# Side-chain choices in a minibinder for a UspA domain

The target is a UspA domain-containing protein from Rhodobacterales, modelled with this sequence: MFDNVLLPIDLNHQASWEKALPMGLKLSGTNGTLHLLGIVHDLGAAAIASYLPDGFEERALQKMKADLDAFIAEKLPAGAKAEAHVGHGHVPEHILSAARDLGADVIVMASHPPDELMTFLVGSHADRVVRHADRPVLVVR

The starting design is an 84-residue minibinder: MKFEFTEVAKFVIERGSIRELETDVLGFRVILLKDSKRKTDTYILEDLKTGEIPYILTINVDKANISQERTNDLLEAMIEMAAQ

Here is the predicted structure of the unmutated complex.
Amino acid sequence: MFDNVLLPIDLNHQASWEKALPMGLKLSGTNGTLHLLGIVHDLGAAAIASYLPDGFEERALQKMKADLDAFIAEKLPAGAKAEAHVGHGHVPEHILSAARDLGADVIVMASHPPDELMTFLVGSHADRVVRHADRPVLVVR
Amino acid sequence: MKFEFTEVAKFVIERGSIRELETDVLGFRVILLKDSKRKTDTYILEDLKTGEIPYILTINVDKANISQERTNDLLEAMIEMAAQ
Repeated sequence: MFDNVLLPIDLNHQASWEKALPMGLKLSGTNGTLHLLGIVHDLGAAAIASYLPDGFEERALQKMKADLDAFIAEKLPAGAKAEAHVGHGHVPEHILSAARDLGADVIVMASHPPDELMTFLVGSHADRVVRHADRPVLVVR
Repeated sequence: MKFEFTEVAKFVIERGSIRELETDVLGFRVILLKDSKRKTDTYILEDLKTGEIPYILTINVDKANISQERTNDLLEAMIEMAAQ
């Protein structure tokens, strides 16, 4: 099995984790750690950033961390080794940097491809991760 | 998709490294796509009964430091999970 498995997820979209979570847990096994990565949209560069209250991004990250911790407690089997990680930024780059920082042996992520095989392999976020990853990328459909 | 058309299209249909592990009870095929331009090996797991592709594994052969044994471990996990 693998010591560190990175699983990017979006808690607002069940498809991002429903099929990928069992695969992630299988790969980490009893001794590995499943790293759940939540992404908060980068509002710092958005046109609306100047209208947001001070500390908004910090509170959004804290809430996502708490939601991921609750998700782990609710959805993962007792005794599963899992850690929640949160950050903001452009999704493909954040996934790649988290994989390096956490020492991920494999990246497991969901994909929602179109109806042709070749175009299925090049979905927006998955394609960017696949092209640049220095770790194996297992795409769950 | 960027792959060597003549090589990949021919080999994708007829072989894959995990094809030797396939049994009648498993009902899966592994298709290996080698993209020499991107330097990636892409393993596609196809369910022969339904035609579905539940898992795809991509490895950058220049950047990823992964052994064939670990690659086989990932392929086996894909087959085992798909067979559930």

The site centres on a target strand running from V137 to V140. Binder strand 5 lies alongside it, with I56 and T58 making backbone hydrogen bonds to target V139 and V137. The binder's helix covers a neighbouring, mostly nonpolar surface that includes target F2, P22, M23, L27, V106, P136 and L138. The binder loop between strand and helix passes target D134 and R135.

All structures here are computed, and every binding outcome is inferred from them without experimental measurement. Each trial mutates the best design so far, called the reference, and is compared with it.

## Trial 1: L74V

L74V, in the binder's helix, greatly reduces predicted binding. Leucine reaches into a hydrophobic cluster of target F2, L27, V106 and P136, whereas valine keeps only F2. Valine is shorter and branches close to the backbone, so it probably underfills this space and suits the helix less well. The starting design remains the reference.

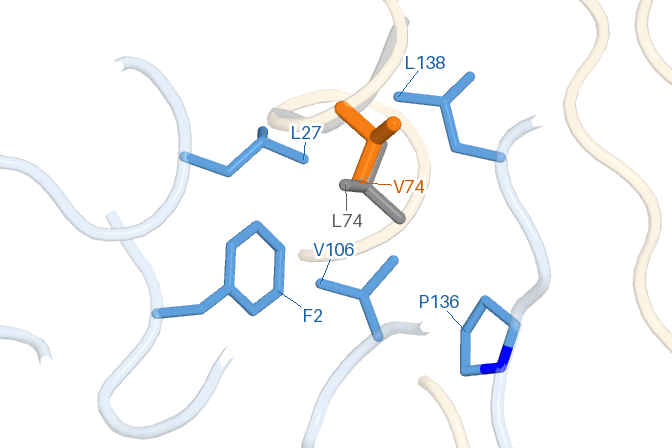
L74V, with the old side chain in gray, the new one in orange, and target F2, L27, V106, P136 and L138 in blue. Throughout, dashed lines are the polar contacts of just the one model drawn; the text counts only contacts that most of the models share.

## Trial 2: L21Y

With L21Y in binder strand 2, predicted binding is improved. Neither side chain makes lasting contact with the target, so the effect is presumably indirect. Elsewhere, binder N60 gains hydrogen bonds to the backbone of target V130 and A133, while binder R38 loses its salt bridge to target D127. This variant becomes the reference.

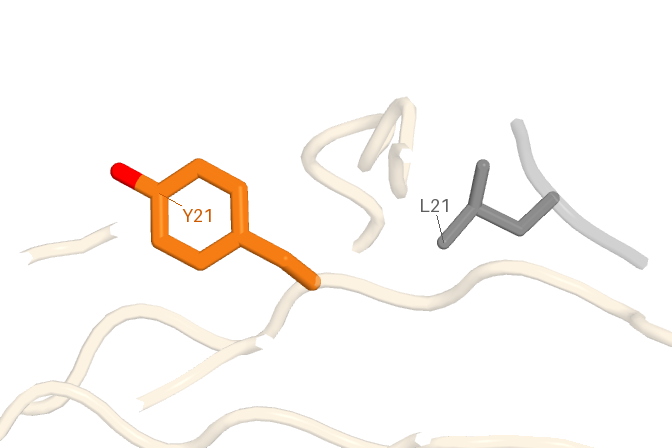
L21Y, with the old binder overlaid on the new pose and no target residue near enough to draw.

## Trial 3: Y55D, I56V and N60D

Combining Y55D, I56V and N60D in strand 5 is expected to give a much weaker binder. Y55 rests against target M23, L138 and V140, which the short, charged aspartate only grazes. V56 keeps the backbone bond to target V139 but loses contact with R141. D60 lacks asparagine's side-chain donor and loses the hydrogen bonds to target V130 and A133. Any of these losses could contribute, and none of the mutations is kept.

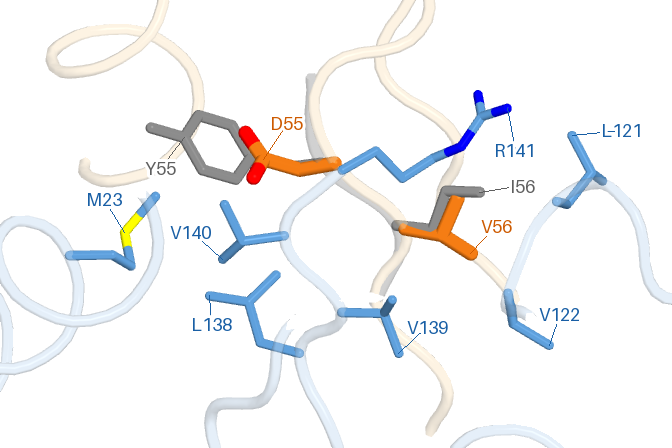
I56V and Y55D beside target M23, L138, V139, V140 and R141.

## Trial 4: I56V, K63R and R70F

Predicted binding is reduced by I56V, K63R and R70F together. V56 trades target R141 for V122, and in the binder loop R63 adds contacts with target H132 and A133. In the helix, F70 touches target F2, D105 and P136, but its ring cannot reproduce arginine's hydrogen bond to the M1 backbone. The added contacts apparently fail to offset what is lost, and the reference stands.

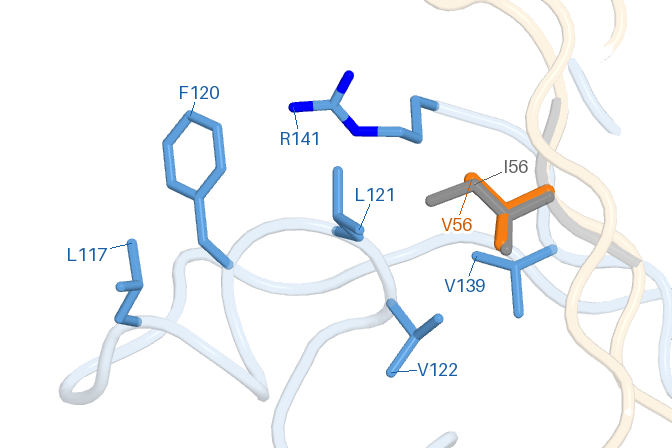
I56V among target L117, F120, L121, V122, V139 and R141.

## Trial 5: T58V, N65K and M81Q

The variant with T58V, N65K and M81Q is expected to bind much more weakly. V58 preserves threonine's contacts, and loop position 65 only brushes target D134 with either side chain. In the helix, the more polar Q81 retains target M23 and K26 but loses P22. Binder N60 also loses its hydrogen bonds to target V130 and A133. The effects cannot be separated here, and the set is discarded.

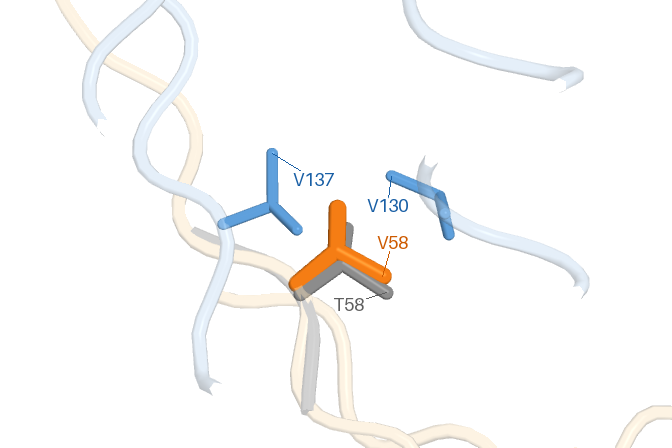
T58V with target V130 and V137.

## Trial 6: G51N and T58V

G51N with T58V reduces predicted binding. Loop position 51 has no persistent target contact before or after, and V58 still meets target V130 and pairs with the V137 backbone. The contacts do not explain the result, although losing glycine's flexibility or threonine's hydroxyl might matter. Neither mutation is carried forward.

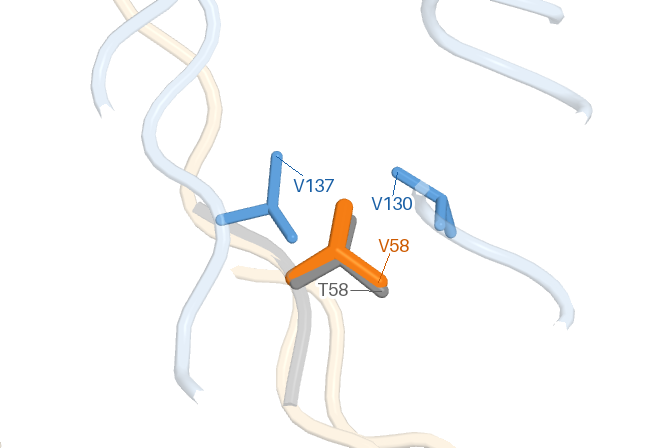
T58V beside target V130 and V137.

## Trial 7: P54V, I56V and A64W

Together, P54V, I56V and A64W sharply reduce predicted binding. The backbone bonds from binder positions 54 and 56 survive, but V56 exchanges target R141 for L121 and V122, and nearby binder I53 loses its hydrogen bond to R141. The bulky W64 spreads over target D134, R135 and P136, where alanine met only R135, while binder L74 loses P136. Both ends of the paired strand may be disturbed. The reference is retained.

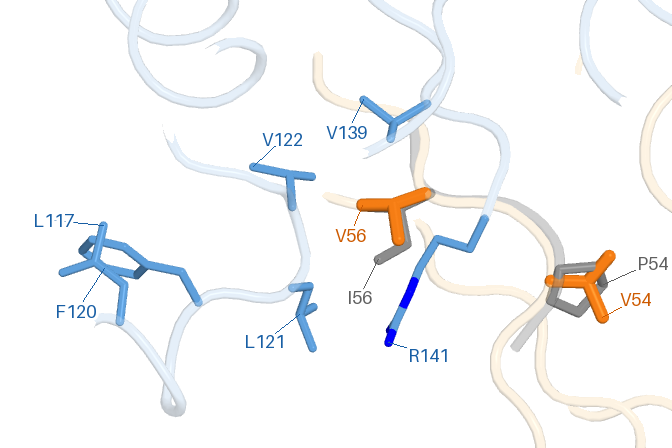
I56V and P54V near target L121, V122, V139 and R141.

## Trial 8: R70L, L74M and M81Y

The helix mutations R70L, L74M and M81Y are expected to make a far weaker binder. L70 touches target M1 and F2 without arginine's hydrogen bond. M74 keeps target F2 but loses L27, V106 and P136, while Y81 retains methionine's partners. The pattern at position 74 repeats that of valine, suggesting that shape matters as well as hydrophobicity, though L74M is not tested alone. The set is dropped.

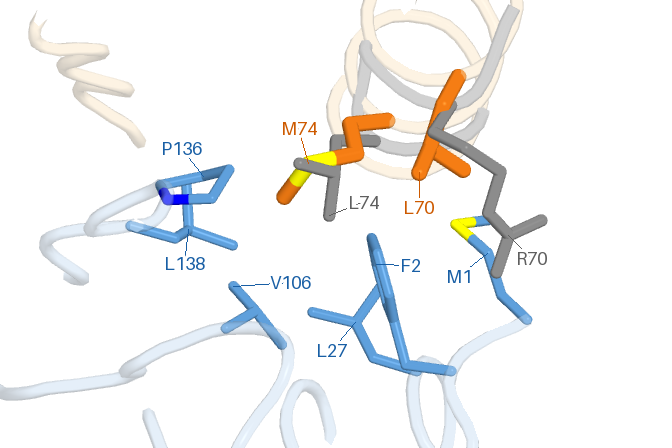
L74M and R70L with target M1, F2, L27, V106, P136 and L138.

## Trial 9: M78W

M78W alone greatly reduces predicted binding. Both side chains reach from the binder's helix to target L138, so no lost partner accounts for the outcome. A plausible inference is that the large, rigid indole fits poorly where flexible methionine can adapt. The reference keeps M78.

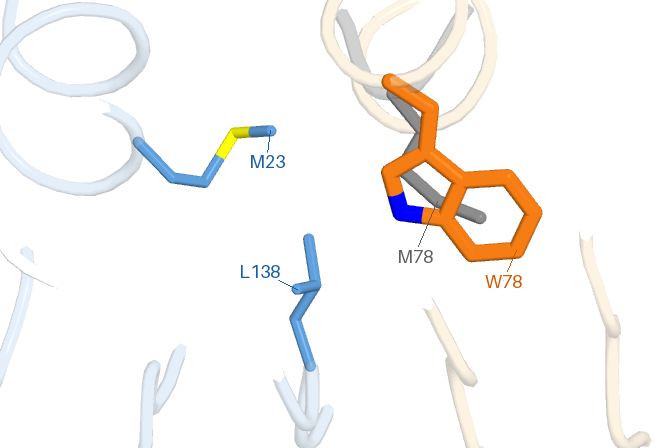
M78W next to target M23 and L138.

## Trial 10: E7Q, D62G and M81E

A weaker binder is expected from E7Q, D62G and M81E. Position 7 in strand 1 and position 62 in a loop form no stable target contacts in either version. E81 loses target P22 and puts a charge beside the nonpolar M23, with no salt bridge to K26 in return. Binder N60 loses its hydrogen bonds too, so the cause may be shared. The reference stays as it is.

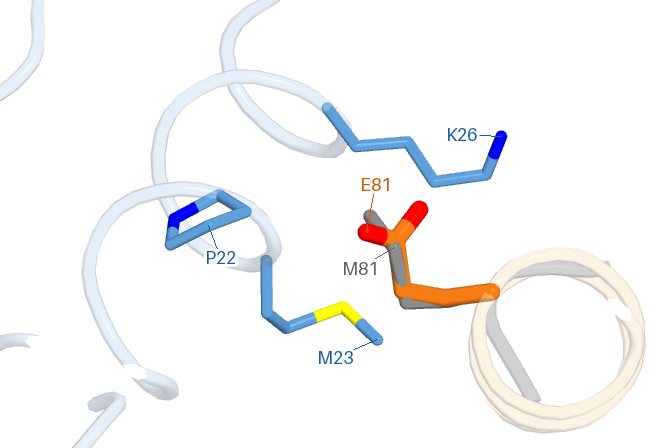
M81E with target P22, M23 and K26.

## Trial 11: L57W, K63E and A64E

With L57W, K63E and A64E, predicted binding is strongly reduced. W57 adds target P136 to leucine's contact with L138. E63 loses lysine's hydrogen bond to the target R131 backbone, and E64 leaves R135 to lie near the like charge of D134. Binder N60 and R70 also lose their hydrogen bonds. Repulsion in the loop and bulk on the strand are both plausible causes, and the variant is set aside.

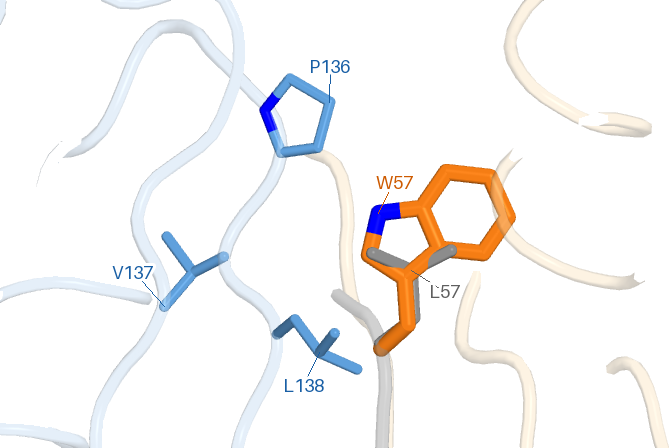
L57W alongside target P136, V137 and L138.

## Trial 12: E14K and M81E

Pairing E14K with M81E reduces predicted binding by a large margin. Loop position 14 does not steadily engage the target with either charge, and E81 again loses target P22. Glutamine lost the same contact, which suggests a preference for a nonpolar side chain, although position 81 is never mutated alone. The contacts do not show why the drop exceeds that of trial 10. Neither mutation is kept.

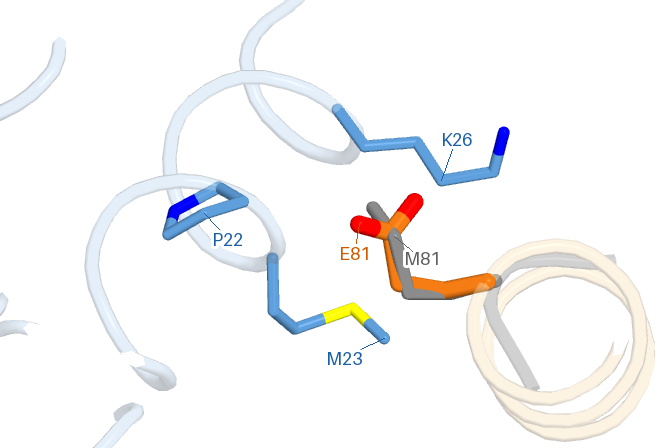
M81E facing target P22, M23 and K26.

## Trial 13: R38H, A64P and A82G

The variant with R38H, A64P and A82G is expected to be a stronger binder. In a binder loop, R38 holds a positive charge near target R131, which the shorter, mostly neutral histidine only skims. P64 gives up alanine's contact with target R135, and helix position 82 has no regular target partner either way. Relief of repulsion is a reasonable explanation, but R38H is not isolated. All three mutations enter the reference.

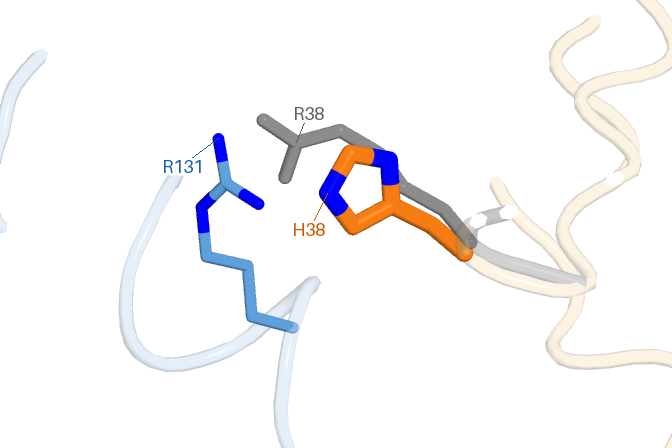
R38H near target R131.

## Trial 14: I56V

On its own, I56V greatly reduces predicted binding. Valine keeps the backbone bond to target V139 and the contacts with L121 and V122, but no longer reaches R141. That contact disappears in every variant carrying I56V, so isoleucine's extra carbon probably helps seat this end of the strand. The mutation may therefore have contributed in trials 3, 4 and 7. The reference retains I56.

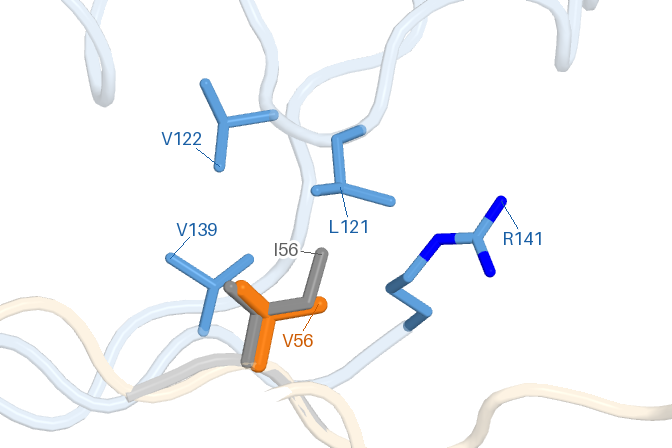
I56V with target L121, V122, V139 and R141.

## Trial 15: T40S and P64A

T40S with P64A improves predicted binding. Position 40, in binder strand 4, makes no sustained target contact as threonine or serine. Restoring A64 recovers the contact with target R135, and binder L74 regains target V106. Alanine may let the loop settle more easily than proline does, though an indirect effect of S40 cannot be excluded. Both mutations are carried forward.

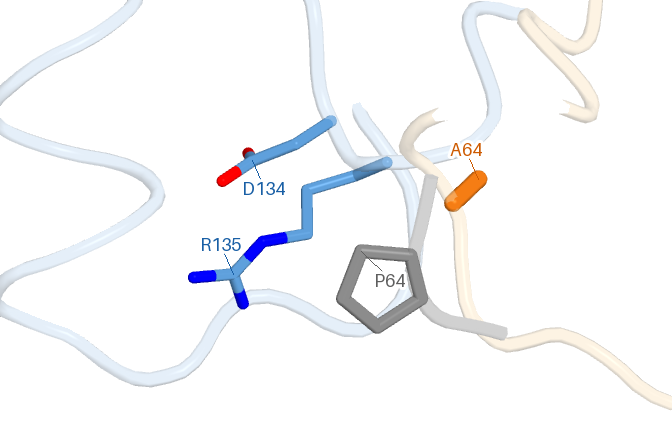
P64A beside target D134 and R135.

## Trial 16: Y55M and L74E

Y55M and L74E are expected to yield a much weaker binder. M55 keeps tyrosine's contacts with target M23, L138 and V140. E74 retains target F2 and P136 but loses L27 and V106, and binder R70 loses its hydrogen bond to target M1. Placing a carboxylate in a hydrophobic cluster is the likelier cost, although Y55M may contribute. The reference is unchanged.

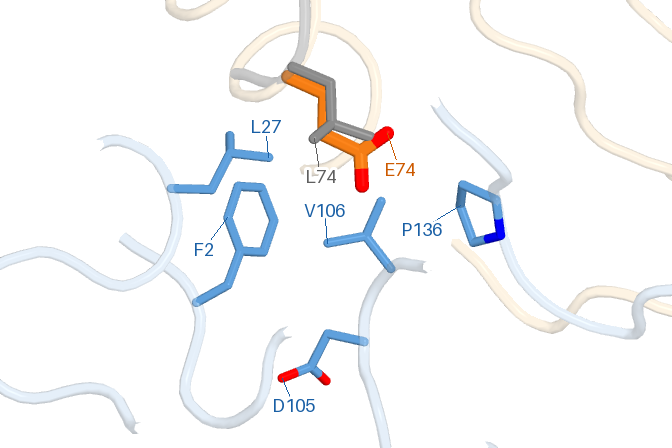
L74E among target F2, L27, D105, V106 and P136.

## The best design and what the target favors

The best design is the reference from trial 15, which differs from the start by L21Y, R38H, T40S and A82G. Its interface is confidently modelled, and it is expected to be a much stronger binder than the starting design.

Its sequence is: MKFEFTEVAKFVIERGSIREYETDVLGFRVILLKDSKHKSDTYILEDLKTGEIPYILTINVDKANISQERTNDLLEAMIEMGAQ

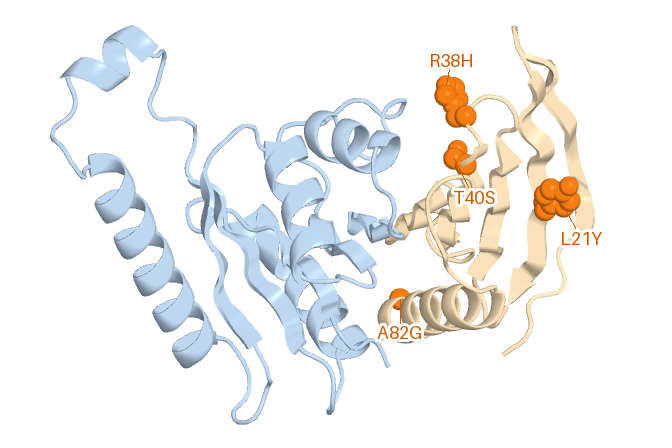
The final complex, with the target in pale blue, the binder in pale orange and the side chains that differ from the start as orange spheres.

The predictions favor a binder whose backbone pairs with target V137, V139 and R141 through positions 58, 56 and 54. Along this segment, the clearest preference is for isoleucine over valine at 56. The best design also keeps a large, uncharged side chain at 55 against target M23, L138 and V140, and a hydrogen-bond donor at 60 for the backbone of target V130 and A133.

On the binder's helix, the predictions favor leucine at 74 to fill the cluster of target F2, L27, V106 and P136, and methionine over tryptophan at 78. Combined mutations give less direct support for methionine at 81, reaching target P22, and arginine at 70, bonding to the target M1 backbone.

Combined mutations also suggest avoiding charges at binder positions 55, 74 and 81, acidic residues near target D134, and a positive side chain at 38 beside target R131. A small alanine appears to suit binder position 64. Larger side chains that touch more of the target do not, in this series, ensure stronger predicted binding.